# Nanobody swaps against an oak SEC12-like protein

The target is SEC12-like protein 2 from Quercus (oak), possibly a single domain of it.

Target sequence: MNQVLYIAAVTGKGRNIVTWDTKTWKRIGSKTVVRDTILALIVSRDGKLLACGTTQGDVFILNSASKQFRTVVRKAHLGFVTALSFSHDSRALASVSLDSSARMTLIEEKKEAGACS

Starting nanobody, 120 residues: EVQLVESGGGLVQPGGSLRLSCAASGFTFPRYSMAWFRQAPGKEREFVAESFPNGGTDYGASVVGRFTMSRDDSKNTVYLQMNSLRAEDTAVYYCAALYDDSDDYDYEYWGQGTLVTVSS

Modelled complex:
């Protein structure tokens, strides 16, 4: 059973997603992804996507392997993003905020652009 | 004109070592974050390592403890020292650059890639 835990952390340059091995509880990787404070971070059921929401109301969906952004919704909310949930099929993301709003974000198809874009 | 040129790829046995280089030109190198990515056939692109202008470095979970990234701002070059290589490290390795203060989270410049093959 190889499971990892993703933690939003403030290290060095900015806001990192830090990966931990749940068997040994060792830090096994990090990637600085955004400059704003991450308040919510979740992983999709299949482990292939990460989603984070920030104090600026932004919602980011990332490929878990590359940590490159799949979907960026700036100002998805006017206030703090406090909770996130992937749909069962991982094709949509629900987000909620202290501004009392909720949104559904459709996730782009899996194919990434080539080296250009 | 911006160029990122990777070199140092090749065939190596499991357990071996290899050092990749990426020479950059055409931009203010010390102001850029430099990263390595890799992509094996049939697999998604994977984050390998990133070096920031302030000296910080991030590593992907699959390579931490085995790979070491460094940069030399005087030579506009980044390096990836790959130790304890495994068959799973077989991939095309890409160098990429992103301006440190950019709000665009997509890397601006990419190299053509260098092939690393780890075979028994």
């Amino acid at each position: 059973m190889n499971q990892v835990l993703y933690i939003a952390a403030v290290t060095g340059k900015g806001r990192n997603i830090v990966t931990w091995d749940t068997k040994t509880w060792k830090r096994i990787g990090s990637k600085t992804v955004v400059r704003d404070t991450i308040l919510a971070l979740i992983v999709s059921r299949d482990g292939k996507l990460l989603a984070c929401g920030t104090t600026q109301g932004d919602v980011f969906i990332l490929n878990s392997a590359s940590k490159q952004f799949r979907t960026v919704v700036r100002k998805a909310h006017l206030g703090f993003v406090t909770a996130l949930s992937f749909s069962h099929d991982s094709r949509a993301l629900a987000s909620v905020s202290l501004d009392s709003s909720a949104r559904m974000t459709l996730i782009e198809e899996k194919k990434e652009a080539g080296a250009c874009s | 004109e911006v160029q990122l040129v990777e070199s140092g790829g090749g065939l190596v046995q499991p357990g071996g070592s290899l050092r990749l280089s990426c020479a950059a030109s055409g931009f203010t190198f010390p102001r850029y974050s430099m990263a390595w990515f890799r992509q094996a056939p049939g697999k998604e692109r994977e984050f390998v390592a990133e070096s920031f202008p302030n000296g910080g470095t991030d590593y992907g979970a699959s390579v931490v403890g085995r790979f070491t990234m460094s940069r030399d701002d005087s030579k506009n070059t980044v390096y990836l020292q790959m130790n304890s290589l495994r068959a799973e490290d077989t991939a095309v390795y890409y160098c990429a650059a992103l301006y440190d203060d950019s709000d665009d989270y997509d890397y601006e410049y990419w190299g053509q890639g260098t092939l690393v093959t780890v075979s028994s």

Both chains are numbered sequentially, without an antibody scheme. The site includes the target's strand from Ile28 to Val34, the loop residues Arg35 and Arg74, and a surface around Phe60, Ser66, Gln68 and Phe69. The binder meets it with CDR2, CDR3 and part of its framework.

Every structure, gain, loss and tie described here is a computational estimate, not a measurement. Each round makes swaps in the template, the best binder so far.

## Round 1

Asp101Asn with Tyr105Phe makes the binder a poorer predicted partner for the target. In the template, Asp101 only grazes the target's Arg35, while Tyr105 rests on its Val34, Phe60 and Phe69. The variant loses a charge and a hydroxyl and has no reliable pose, so the cause is unclear.

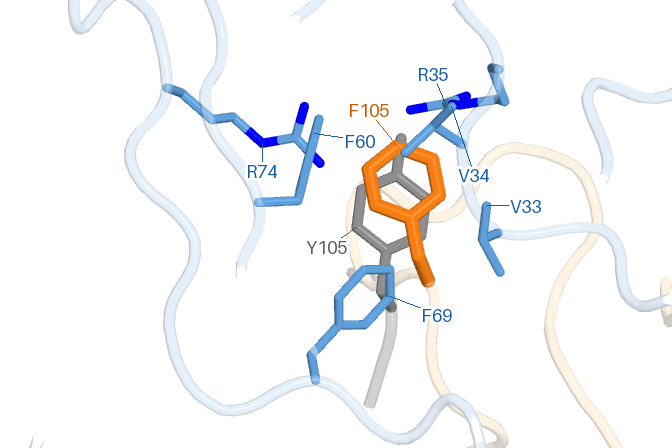
Tyr105Phe near target Val34, Phe60 and Phe69, with the old side chain gray, the new one orange and target residues blue. Dashes in these pictures mark polar contacts in a single prediction; the text counts only contacts that most of the models share.

## Round 2

The binder bearing Ser102Asp and Tyr105Glu is predicted to stick less well than the template. Ser102 originally hydrogen-bonds through its backbone to the target's Arg35. No dependable pose emerges, but a charged glutamate plausibly suits Tyr105's greasy surroundings poorly.

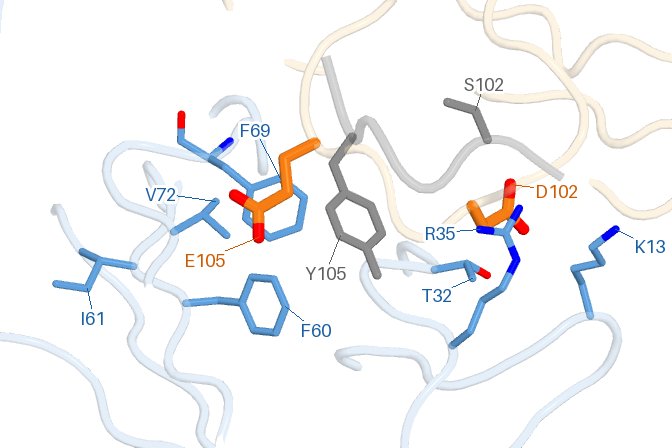
Ser102Asp and Tyr105Glu laid onto the template's pose, near target Arg35, Phe60 and Phe69.

## Round 3

With Asp100Arg and Tyr107Met in the binder, predicted affinity falls. Asp100's backbone bonds to the target's Arg35, and Tyr107 hydrogen-bonds to its Lys31. The new pose is uncertain, though arginine may repel these basic residues and methionine lacks the hydroxyl.

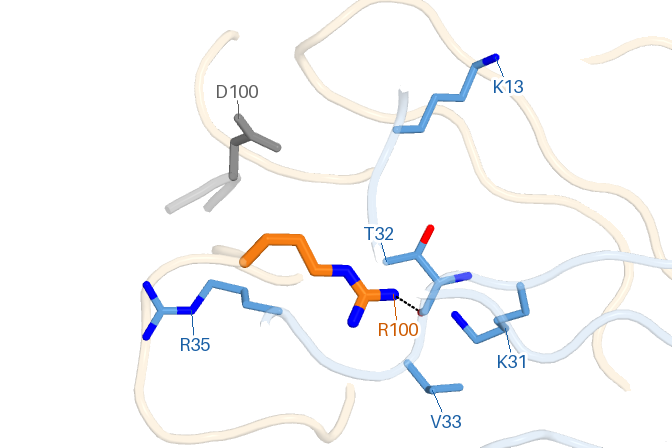
Asp100Arg near target Lys13 and Arg35.

## Round 4

Should the binder carry Tyr105Asp and Tyr107Glu, its affinity is expected to drop. Acids replace both the ring lying on the target's hydrophobic patch and the one reaching its Lys31. Lost packing may be responsible, but the variant cannot be placed reliably.

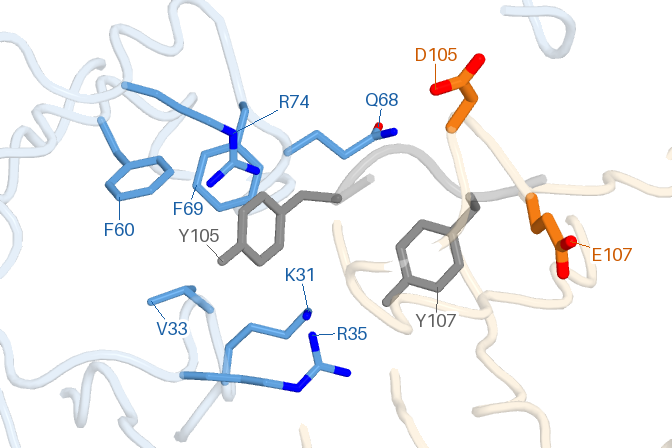
Tyr105Asp and Tyr107Glu laid onto the template's pose, near target Lys31, Phe60 and Phe69.

## Round 5

Compared with the template, the binder carrying Phe52Tyr and Tyr105Leu shows a predicted loss of affinity. Phe52, in CDR2, originally lies against the target's Thr32. Leucine keeps position 105 hydrophobic without a ring, but with the pose unresolved, neither swap can be singled out.

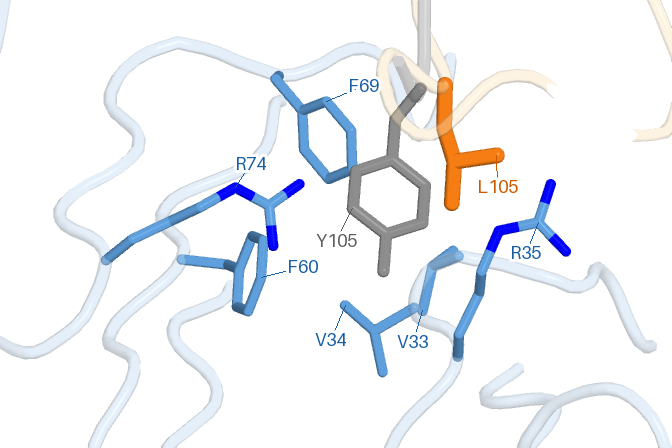
Tyr105Leu near target Val34, Phe60 and Phe69.

## Round 6

Asp58Ser with Tyr59Trp computes as negative for binding. The binder's Asp58 hydrogen-bonds to the target's Ser30 and Thr32, and Tyr59 pairs backbone to backbone with Ser30. The variant finds no convincing pose; serine may be too short to maintain that network.

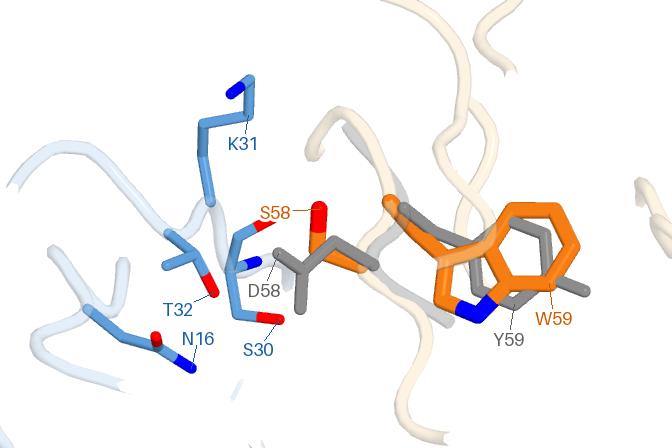
Asp58Ser and Tyr59Trp laid onto the template's pose, near target Ser30 and Thr32.

## Round 7

Glu50Gln with Tyr59Leu weakens predicted binding. Glu50 forms a salt bridge with the target's Lys31, which neutral glutamine cannot reproduce. That is a plausible cost, although the pose is uncertain and position 59 changes too.

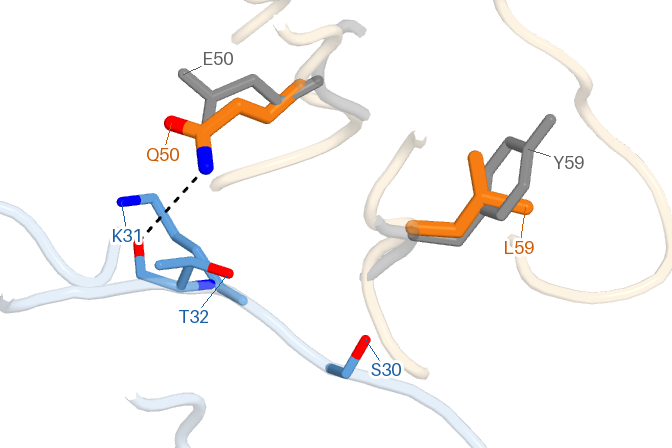
Glu50Gln and Tyr59Leu near target Ser30, Lys31 and Thr32.

## Round 8

The binder bearing Glu50Asp and Tyr105Phe is modelled to hold the target less tightly than the template does. Aspartate keeps the charge but may fall short of the target's Lys31. There is no trustworthy pose to check, and Tyr105Phe also features in round 1's loss.

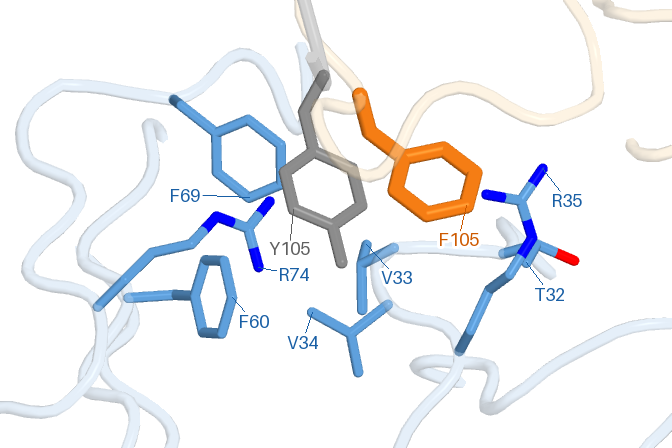
Tyr105Phe near target Val34, Phe60 and Phe69.

## Round 9

Putting Glu50Gln and Asp58His into the binder lowers its computed affinity. Both acids facing the target's Ser30 to Thr32 stretch disappear. The variant has no settled pose, perhaps because the salt bridge and neighboring hydrogen bonds are disturbed together.

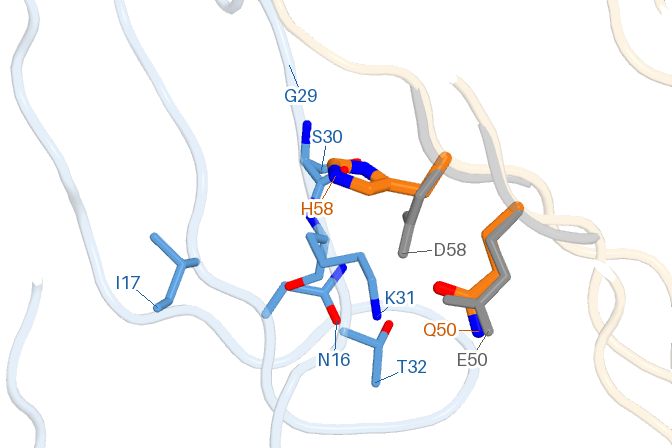
Glu50Gln and Asp58His laid onto the template's pose, near target Ser30, Lys31 and Thr32.

## Round 10

Should the binder carry Phe52Tyr and Tyr59His, its predicted affinity holds about steady. Tyr52 still rests on the target's Thr32 and adds a hydrogen bond to that residue's backbone. His59 preserves the main-chain pairing with the target's Ser30, which evidently does not require tyrosine. The starting design remains the template.

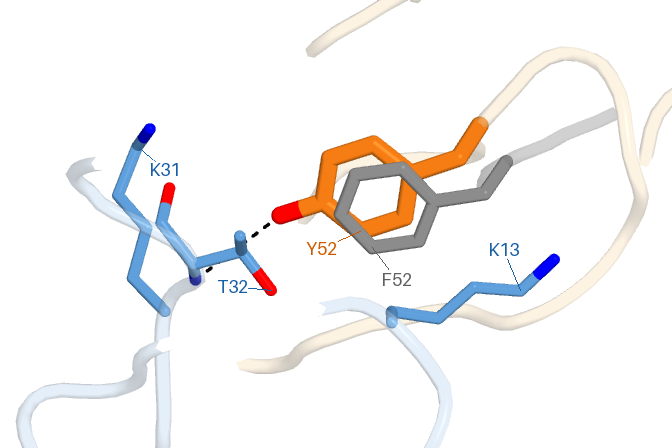
Phe52Tyr near target Lys13, Lys31 and Thr32.

## Round 11

Relative to the template, the binder carrying Phe52Tyr and Asp104Tyr shows a large predicted gain in affinity. Asp104, in CDR3, has no lasting target contact, whereas Tyr104 settles against the target's Val34, Phe60, Phe69 and Val72. Tyr52 hydrogen-bonds to the target's Thr32. Phe52Tyr brings no gain in its earlier pairings, so covering the hydrophobic patch with a new ring is the likelier explanation.

Nearby, the binder's Tyr105 leaves Val34 and its Asp103 loses a backbone bond to Arg74, while its Asp100 gains a salt bridge to Arg35 and its Asp58 a hydrogen bond to Asn16. This variant becomes the template.

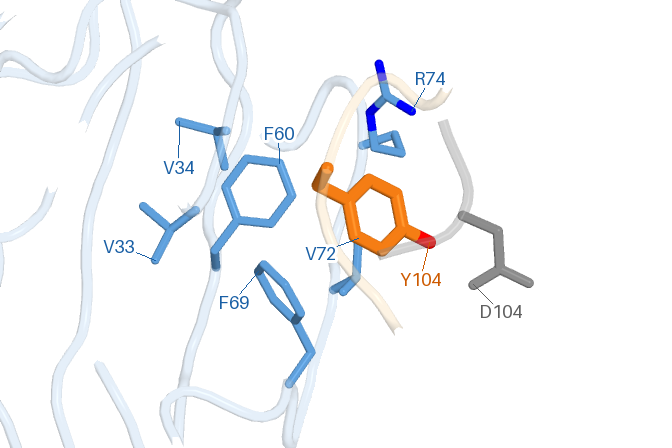
Asp104Tyr, with the old binder laid onto the new pose, near target Val34, Phe60, Phe69 and Val72.

## Round 12

Asp58Ser with Tyr104Phe computes as strongly negative for binding. Serine removes the carboxylate serving the target's Asn16, Ser30 and Thr32, and phenylalanine strips the hydroxyl from the ring on the patch. Without a credible pose the effects cannot be separated, though Asp58Ser also appears in round 6's loss.

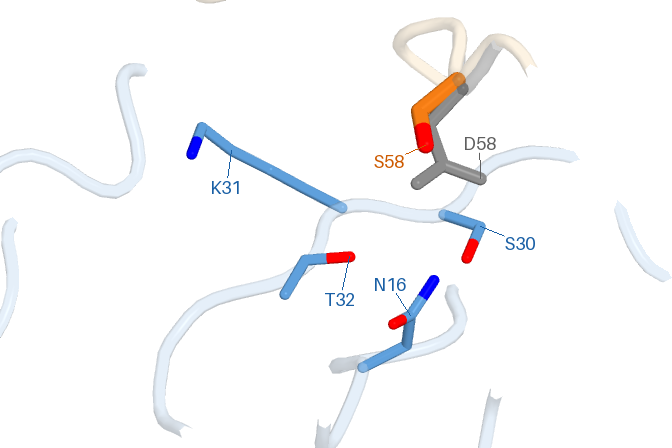
Asp58Ser laid onto the template's pose, near target Asn16, Ser30 and Thr32.

## Round 13

Asp58Glu with Tyr59Phe improves predicted binding. Glu58 keeps the hydrogen bonds to the target's Asn16, Ser30 and Thr32 and also reaches the backbone of Lys31 and Thr32, suggesting that a longer acid fits this strand well. Phe59 retains the main-chain pairing with Ser30, while the binder's Tyr52 stops packing against Thr32. Both swaps enter the template and share the credit.

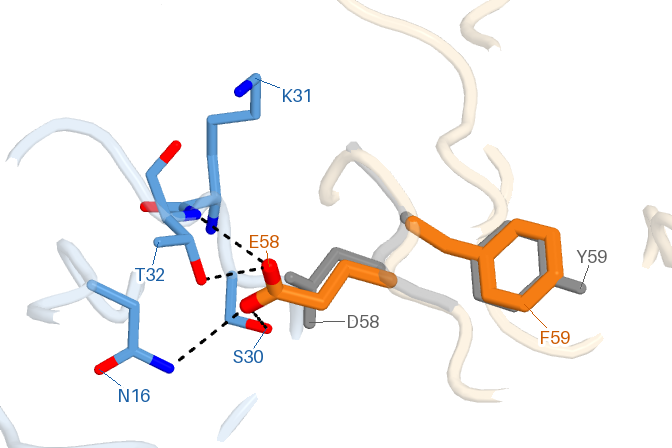
Asp58Glu and Tyr59Phe near target Asn16, Ser30, Lys31 and Thr32.

## Round 14

The binder bearing Pro53Met and Asp100Asn is predicted to stick less well than the template. Pro53's backbone bond to the target's Lys13 disappears with methionine, although the binder's Tyr105 picks up a bond to that lysine's backbone. Asn100 keeps the backbone bond to the target's Arg35. Losing proline's rigidity, or an acid in basic surroundings, could account for the drop.

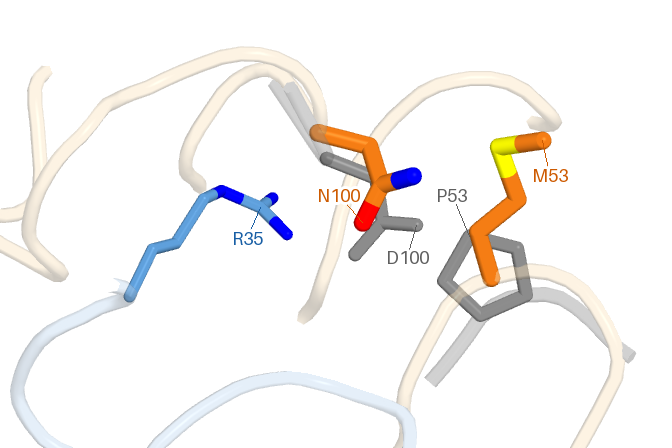
Asp100Asn and Pro53Met, with target Arg35.

## Round 15

When Ser102Arg and Tyr105Asp go into the binder, predicted affinity falls sharply. In this template, Tyr105 lies on the target's Thr32 and Val33. Asp105 keeps the main-chain bond to Val33 and gains salt bridges to Lys31 and Arg35, but loses that packing, and the binder's Asp106 leaves the target's Phe69. Arg102 retains the backbone bond to Arg35 while bringing like charges close. The new salt bridges apparently cannot offset these costs.

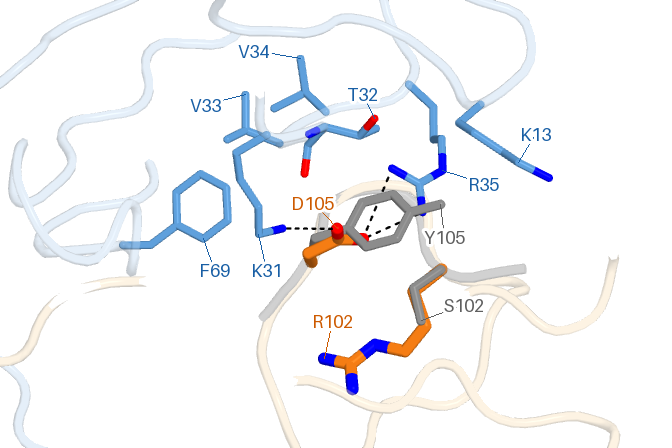
Ser102Arg and Tyr105Asp near target Lys31, Thr32, Val33 and Arg35.

## Round 16

Should the binder carry Tyr104Phe and Tyr107Gly, its affinity is expected to drop steeply. Tyr104 covers the target's hydrophobic patch and Arg74, while Tyr107 now only brushes its Lys31. No firm pose results. The missing hydroxyl at 104 may matter, or glycine may loosen CDR3.

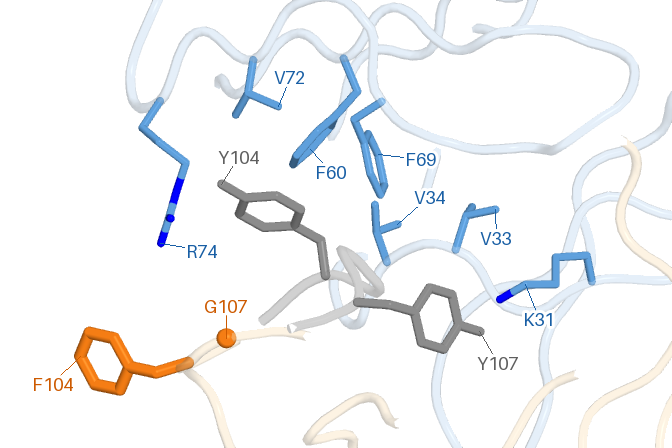
Tyr104Phe and Tyr107Gly laid onto the template's pose, near target Lys31, Phe60, Phe69 and Arg74.

## Round 17

Against the template, the binder carrying Glu58Lys and Phe59His shows a large predicted loss of affinity. The pose is unresolved, but lysine cannot accept hydrogen bonds as Glu58 does, and it puts a positive charge beside the target's Lys31. Histidine at 59 is tolerated in round 10, making the charge reversal the stronger suspect.

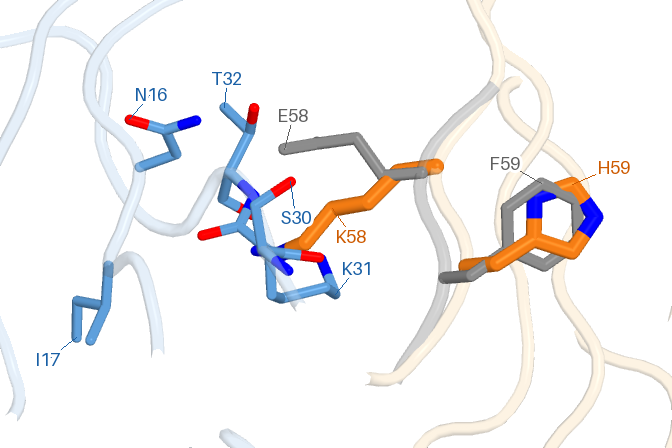
Glu58Lys and Phe59His laid onto the template's pose, near target Asn16, Ser30, Lys31 and Thr32.

## Round 18

Tyr52Phe with Asp103Asn computes as positive for binding. Phe52 gives up a hydrogen bond to the target's Thr32 and packs against it instead, still touching Lys13. Asn103 keeps the main-chain pairing with the target's Arg35 and trades a salt bridge to Arg74 for hydrogen bonds to Asp36 and the backbone of Arg35 and Asp36. An amide can donate hydrogen bonds, so it may suit this loop better than an acid.

The binder's Tyr104 also gains a hydrogen bond to the target's Asp58, while its Glu58 loses the bond to the backbone of the target's Lys31. Both swaps are kept, their separate effects unknown.

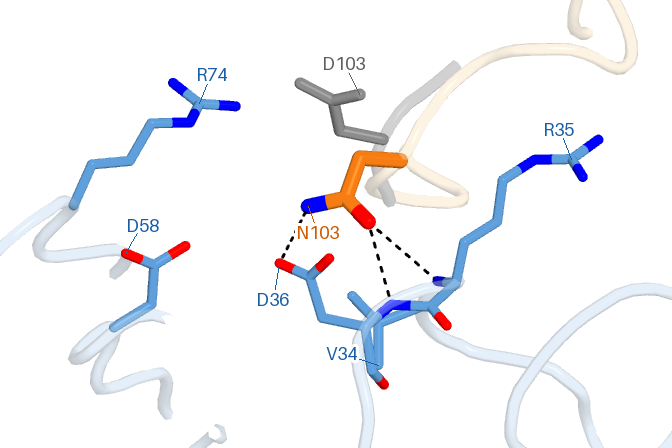
Asp103Asn near target Arg35, Asp36 and Arg74.

## The final design

The round 18 variant is the best overall, with a confidently modelled interface and far stronger predicted binding than the start. It carries Asp58Glu, Tyr59Phe, Asp103Asn and Asp104Tyr, with position 52 back to phenylalanine.

Final sequence: EVQLVESGGGLVQPGGSLRLSCAASGFTFPRYSMAWFRQAPGKEREFVAESFPNGGTEFGASVVGRFTMSRDDSKNTVYLQMNSLRAEDTAVYYCAALYDDSNYYDYEYWGQGTLVTVSS

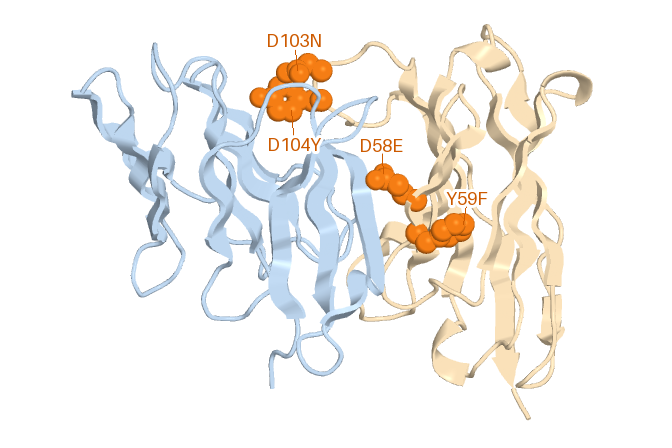
The whole final complex, target pale blue and binder pale orange, with side chains that differ from the start as orange spheres.

## What this target wants

The predictions favor tyrosine at binder position 104, covering the target's Val34, Phe60, Phe69 and Val72, with Tyr105 beside it on Thr32 and Val33. Along the target's strand, they favor glutamate at 58 for hydrogen bonds and at 50 for the Lys31 salt bridge. Position 59 binds through its backbone and accepts several rings, while 52 takes phenylalanine or tyrosine.

At the target's Arg35 and Asp36 loop, the favored binder has an acid at 100, serine at 102 and an amide at 103. Its Tyr107 meets Lys31, and its framework Phe37, Phe47 and Trp110 rest on the surface around the target's Ser66 and Gln68.

Because every swap comes paired, the cautions are inferences. The predictions argue against positive charges at binder positions 58, 100 and 102, against removing or shortening the acid at 50, against dropping the acid at 58, and against replacing Tyr104 or Tyr105, even with phenylalanine.